A binder for this site on the HIT domain-containing protein from a Candidatus Aenigmatarchaeota archaeon must satisfy two kinds of chemistry at once. An exposed strand edge offers backbone hydrogen bonds, while the neighbouring surface presents aromatic and aliphatic side chains bordered by charges.

Target sequence: MENCVFCNIVKKTIPSNIIYEDESTMAFLDINPRSIGMSIVIPKQHYQQFDENPELSKKVFSSALKVAEMIKKSLRPRQINFSVINSEVVPHFHVRIYPIFEKEMPLIESQPIPTSEEEIKRIANRIREFAPEPEKVEEKEETKEEKEEERSEEETYWIRRKIEMA

Starting minibinder, 77 residues: NDDDDDDEVEIEIPAIYYNDDEIVEMSPTTRFIVPAKDYSPIVDVLYYLLKKFLFIAKKKGFKNYIYIFTITKKKIQ

Backbone model:
């Protein structure tokens, strides 16, 4: 949607500090973060409610967990909170990730922390260094012949989010 | 499977429903422990609980809800 800020981030018409991207989802740092490393994970397709596209919404959850691991390894927060808010102003399904260090974090709202564009970019670079590696290619999950039939080529790095097939 | 096999994580999912900016109801927090090495079963649980919260919100006439979950490293005592 042309009025949707997240759609424009996906199309790269609005700049953002992207920290994770796969075939169907994208994650980027919030420019007005409420905690260091606060991130937003979205589907690349536009839909408002999570249940309009169940399979893609599950991929968004999966990507959010991968991003949380990147944040844990890079920023070492005490814990990580995730939220989905039904009354969000932006009508594009998203999951918010809040790394928590020492300060209290209200459940519903908090004020943005002081920061700068340069600092946000620096945090994004640190987080990106811990992107997950494609690892368990033991059986056929990455066997090119069955090649996930219609899968694209850009997916090879993220296939390991599924446990190996039973 | 991986390097984080010896770790476990605790997932806490409070049920919070609100209208406008006021909390209307808070249900008991659901907690469970899973191995840190494999999050894929967690995704189905997270989706199911979100769907359950939406169903409850519609049934009770709540227009808004916030679904929160927390992942904390848990060292088993």
């Amino acid at each position: 949607m042309e009025n949707c800020v997240f759609c424009n981030i996906v199309k790269k018409t609005i700049p953002s500090n992207i920290i994770y991207e796969d075939e169907s989802t994208m994650a980027f740092l919030d420019i007005n973060p409420r905690s260091i490393g606060m991130s937003i994970v979205i589907p690349k397709q536009h839909y408002q409610q999570f249940d309009e596209n169940p399979e893609l919404s599950k991929k968004v959850f999966s990507s959010a967990l991968k991003v949380a691991e990147m944040i844990k390894k890079s920023l070492r927060p005490r814990q990580i909170n995730f939220s989905v808010i039904n009354s969000e102003v932006v009508p594009h399904f998203h999951v918010r990730i809040y790394p928590i260090f020492e300060k209290e974090m209200p459940l519903i709202e908090s004020q943005p922390i002081p920061t700068s564009e340069e600092e946000i970019k620096r945090i994004a670079n640190r987080i990106r260094e811990f992107a997950p590696e494609p690892e368990k290619v033991e059986e056929k999950e990455e066997t090119k012949e069955e090649k996930e039939e219609e899968r694209s080529e850009e997916e090879t790095y993220w296939i390991r989010r599924k446990i190996e097939m039973a | 499977n991986d390097d984080d096999d010896d770790d476990e994580v605790e997932i806490e999912i409070p049920a919070i429903y609100y209208n406008d900016d006021e909390i209307v109801e808070m249900s008991p927090t659901t907690r469970f422990i899973v191995p840190a090495k494999d999050y894929s079963p967690i995704v189905d649980v997270l989706y199911y609980l979100l769907k359950k919260f939406l169903f409850i919100a519609k049934k009770k006439g709540f227009k808004n809800y916030i679904y929160i979950f927390t992942i904390t490293k848990k060292k088993i005592q």

Nothing here is measured experimentally: every structure and every outcome is a computed prediction. In the starting complex, binder strand 4 pairs with the target strand from I80 to N86, and binder helix 1 lies across target F50, K58, F61 and L65. Each mutant is built on, and compared with, the incumbent, the best design up to that point. Substitutions always refer to the binder.

The first mutant, Y47F/L50A/F69M, is expected to reduce affinity. In helix 1, binder L50 packs against target F50, F61 and V84, whereas alanine reaches only F50. On strand 4, M69 keeps its backbone pairing with target F82 but loses F61, and binder F47 gives up target S57. The pose shifts, and thinner hydrophobic cover over target F61 is a plausible cause of the decline.

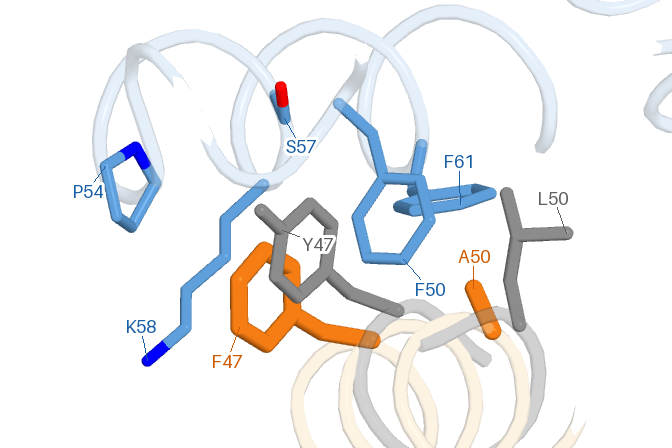
Y47F and L50A near target F50, K58 and F61, with the old binder overlaid on the new pose; in close-ups, old side chains are gray, new ones orange and target residues blue. The close-ups each come from a single predicted structure, whose polar contacts are dashed; a bond that most other predictions lack is treated as absent in the text.

Y18F/L46I/Y65F/I71V is expected to be a stronger binder and becomes the incumbent. On strand 1, binder position 18 exchanges a hydrogen bond to target S87 for packing on I108, while binder F65 retains the tyrosine's contacts with target N86. Binder I46 in helix 1 and V71 on strand 4 both gain target L65. This added nonpolar contact may outweigh what the shifted pose loses, including the hydrogen bond from binder Y39 to target E69.

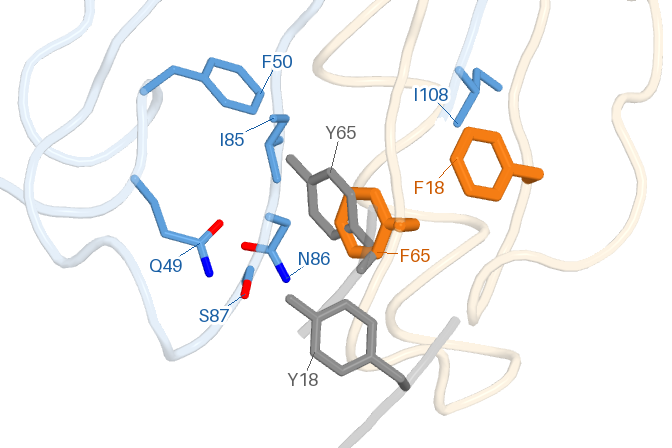
Y65F and Y18F with target N86, S87 and I108.

V43A/Y47F/K73G is less likely to bind, by the model. Binder A43 still touches target K58, F61 and S62, F47 adds target D51 and S57, and position 73 is marginal before and after. The contacts do not explain the result, although alanine may fill the space beneath helix 1 less well than valine.

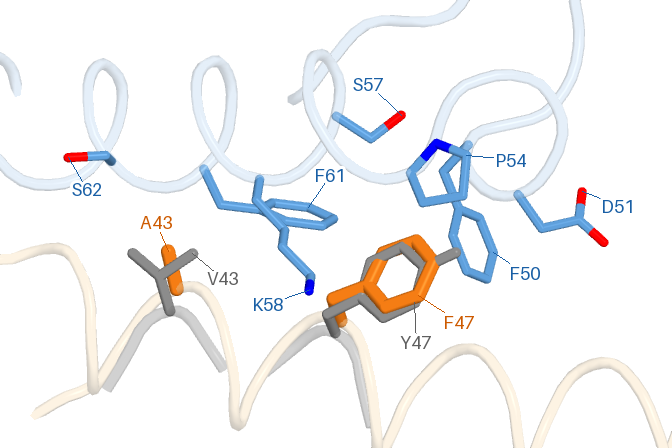
Y47F and V43A with target F50, K58, F61 and S62.

V24F/K51W/F69L is predicted to be severely damaging. Beforehand, binder V24 on strand 2 has no lasting target contact, K51 rests on target F50, and F69 pairs with and packs on target F82. The mutant cannot be placed reliably on the target, so the effects of the two bulky additions and the lost ring cannot be separated.

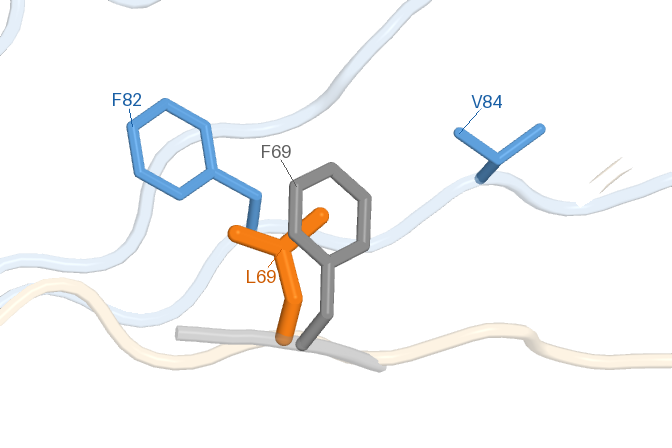
F69L with target F82 and V84.

D21G/E22K/L50Q/L54K is expected to reduce affinity sharply. G21 removes a loop charge near the like-charged target E109, and binder position 22 stays out of contact. In helix 1, K54 gains a salt bridge to target D51 and a hydrogen bond to Q49. Binder Q50 keeps the leucine's neighbours, target F50, F61 and V84, but these offer its amide side chain no good hydrogen-bonding partner. That mismatch is the likeliest liability.

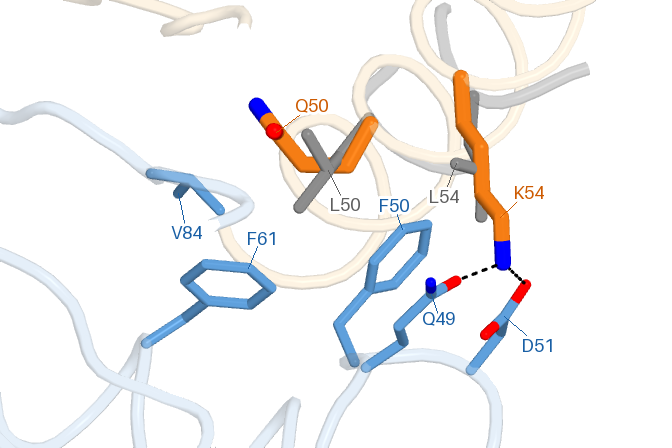
L50Q and L54K with target Q49, F50, D51, F61 and V84.

D3R/P14H/F18V is predicted to be advantageous and is carried forward. None of the new side chains contacts the target consistently, and V18 gives up the ring's packing on target I108. Elsewhere, binder Y67 gains target V84 and F69 regains F61, though other packing is lost. The benefit seems indirect; replacing proline in strand 1 might steady the binder's sheet.

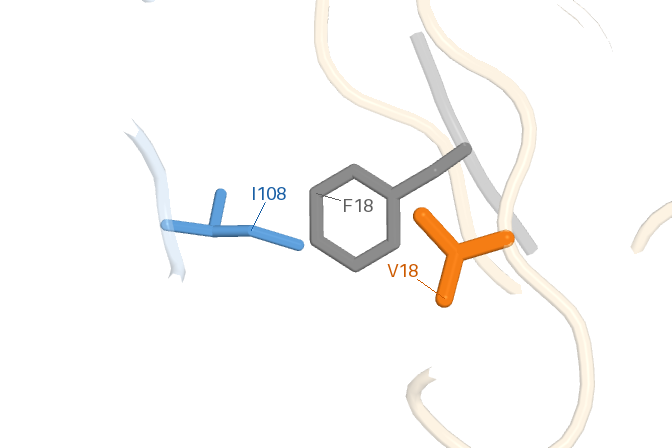
F18V with target I108, the old binder overlaid on the new pose.

Y39R/I46F/L50A is expected to be a much weaker binder. All three substitutions lie in helix 1. R39 keeps its packing on target L65 and K66 but brings a positive charge close to that lysine. F46 extends to target L65 and F82, while A50 again loses target F61. Repulsion, crowding and a cavity could each contribute as the pose moves.

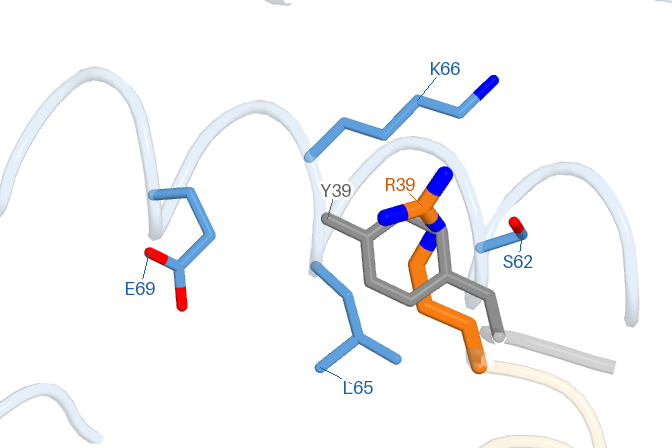
Y39R with target S62, L65, K66 and E69.

M26I/Y39L/Y47F is predicted to be tolerated, with no gain, so the incumbent stays. Binder position 26 on strand 2 remains clear of the target. L39 packs on target L65 and K66, and F47 on target F50, P54 and K58, just as the tyrosines do. Neither hydroxyl appears necessary here.

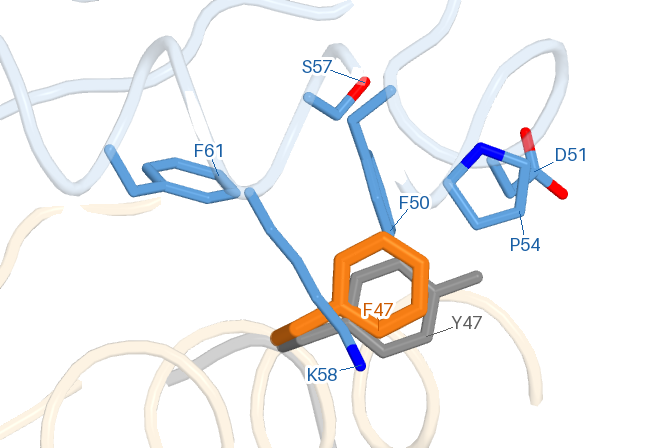
Y47F with target F50, P54 and K58, the old binder overlaid on the new pose.

Y47F/L54K/Y67F is expected to leave affinity about the same and is not retained. Binder F47 adds target F61, and F67 preserves the strand pairing and packing at target V84. K54 keeps the leucine's packing on target F50 and D51 while adding the D51 salt bridge and Q49 hydrogen bond. Lysine is therefore acceptable here, which strengthens the suspicion against L50Q in the earlier mutant.

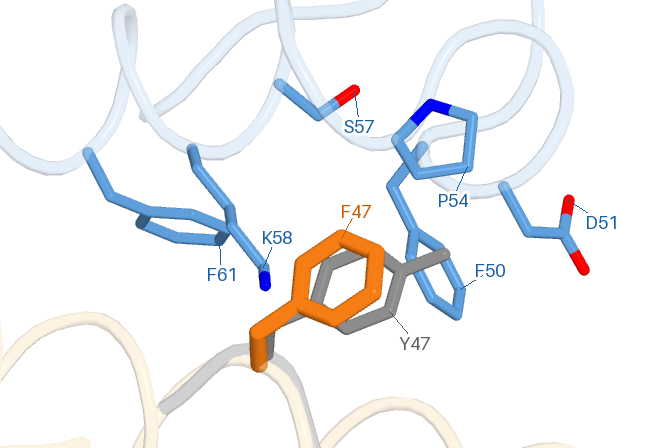
Y47F with target F50, P54, K58 and F61.

L54K/N64D/Y67R is far less likely to bind, by the model. K54 again bridges to target D51, and binder D64 trades packing on target S87 for a hydrogen bond to N86. R67, however, only grazes target F82, S83 and V84. Its backbone pairing with V84 disappears, as does that of binder F65 with target N86. A charged side chain in place of the ring probably loosens this end of the shared sheet.

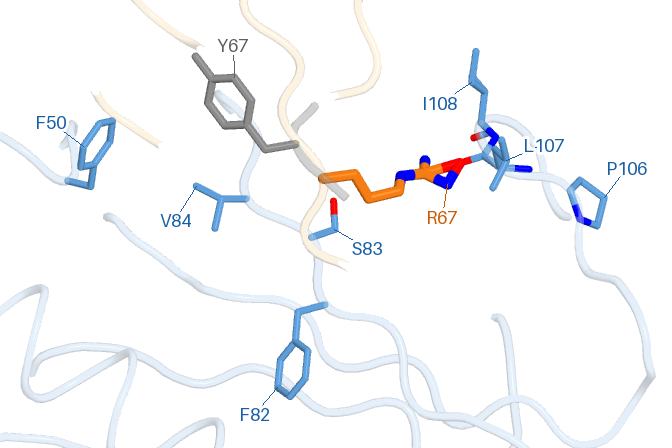
Y67R with target F50, F82, S83 and V84.

N19E/Y39L/L54K is expected to enhance affinity and replaces the incumbent. Binder position 19 on strand 1 has no stable target contact in either form, and L39 preserves the packing on target L65 and K66. K54 lays its aliphatic stem on target F50 and pairs its charge with D51. In the adjusted pose, binder Y47 gains target F61, Y67 gains F50 and N64 hydrogen-bonds to S87, while binder F69 loses F61. Y39L and L54K have each appeared in neutral mutants, so the credit belongs to the combination.

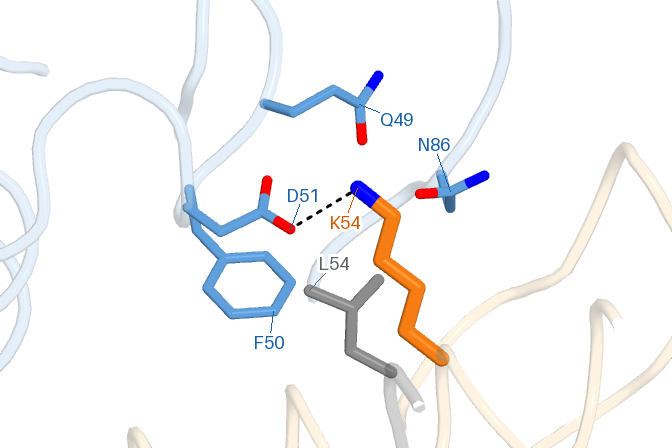
L54K with target Q49, F50, D51 and N86.

M26I/Y47F/Y67F is predicted to be neutral and is set aside. Binder position 26 stays out of contact. F47 loses target D51 and F61, and F67 loses target F50 but holds its pairing with V84. Binder F69 returns to target F61 as the pose shifts, which may compensate.

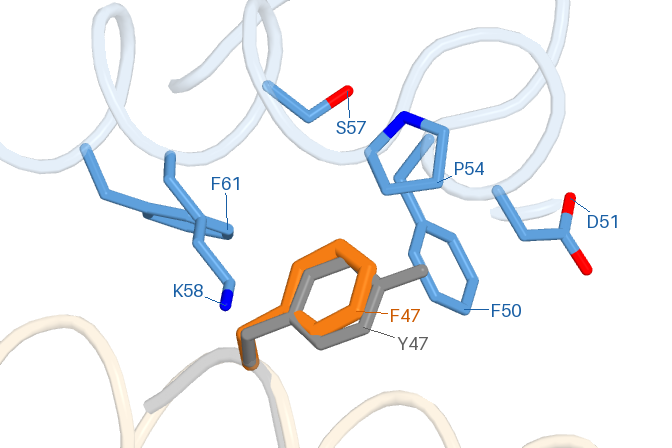
Y47F with target F50, D51, P54, K58 and F61.

I33L/P41R/F69Y is about as likely to bind as the incumbent, by the model, and is not kept. Binder positions 33 on strand 3 and 41 in helix 1 do not engage the target. Y69 reproduces the phenylalanine's pairing and packing with target F82, suggesting that either ring serves. Binder L39 and I42 lose target L65 without evident cost.

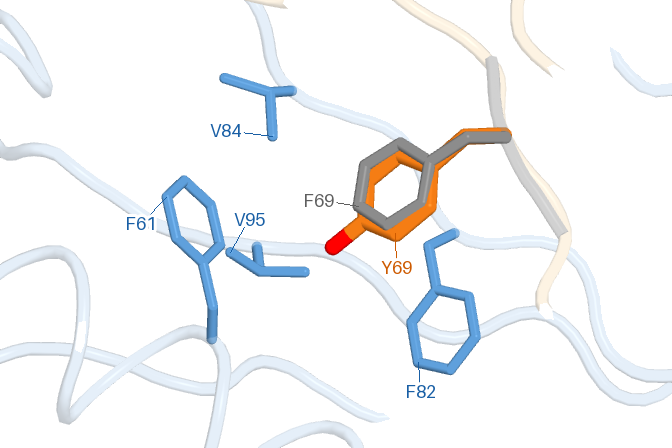
F69Y with target F61, F82, V84 and V95.

A36V/P41N/I46M is expected to be a weaker binder. In the binder, loop residue V36 just brushes target K72, N41 makes no persistent contact, and M46 adds target L65 to F61. The pose moves, and binder L39 leaves target L65 and K66 while strand 4 gains hydrogen bonds. The contacts give no clear explanation, though a longer side chain at 46 may displace the helix.

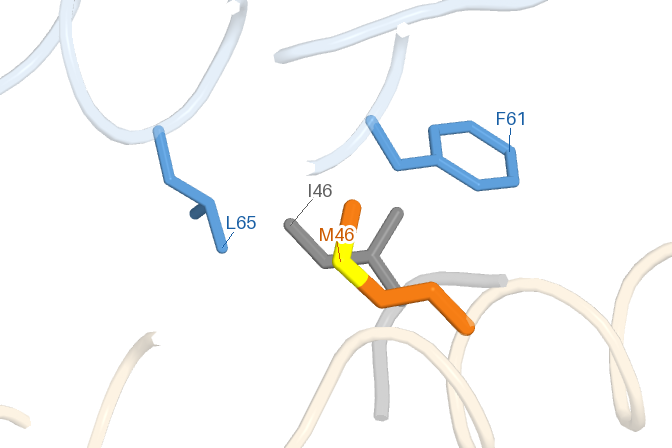
I46M with target F61 and L65, the old binder overlaid on the new pose.

K37W/K54I/I66R is predicted to be strongly damaging. Binder loop position 37 remains away from the target. I54 keeps target F50 but forfeits the D51 salt bridge, and on strand 4, R66 packs on target S83 and I85, which isoleucine only skims. Binder N64 also loses its hydrogen bond to target S87. Earlier incumbents manage with a nonpolar residue at 54, so the charge beside target I85 or the new tryptophan may share responsibility.

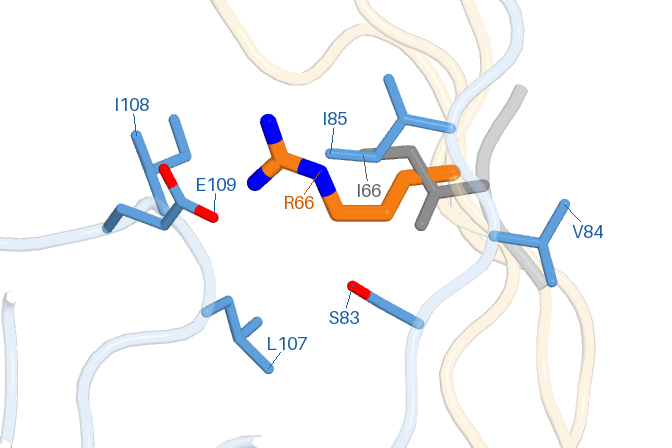
I66R with target S83, V84, I85 and L107.

The best design overall is the incumbent established by N19E/Y39L/L54K. Relative to the start it carries D3R, P14H, Y18V, N19E, Y39L, L46I, L54K, Y65F and I71V. It is expected to be a far stronger binder, and its interface is modelled with confidence.

Final sequence: NDRDDDDEVEIEIHAIYVEDDEIVEMSPTTRFIVPAKDLSPIVDVIYYLLKKFKFIAKKKGFKNFIYIFTVTKKKIQ

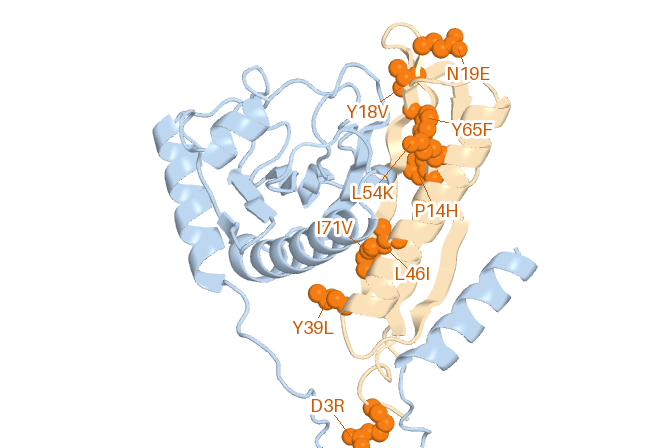
The whole final complex, with the target pale blue, the binder pale orange and side chains that differ from the start as orange spheres.

The predictions favor a binder that extends the target's sheet and covers the adjoining hydrophobic patch, although substitutions made in groups leave each positional preference an inference. On strand 4, binder positions 65, 67 and 69 pair with target N86, V84 and F82. Phenylalanine or tyrosine suits each, and valine at 71 fits against target L65 and F82.

In helix 1, the favored pattern is leucine at 50 against target F50 and F61, an aromatic ring at 47, valine at 43, isoleucine at 46, and leucine or tyrosine at 39. Complementary charges belong at the rim, where binder D44 meets target K58 and binder K54 meets target D51.

The changes to avoid, each seen only in mutants predicted to bind less well, are alanine or glutamine at binder position 50, alanine at 43, longer or bulkier residues at 46, loss of the ring at 69, and arginine at 39, 66 or 67.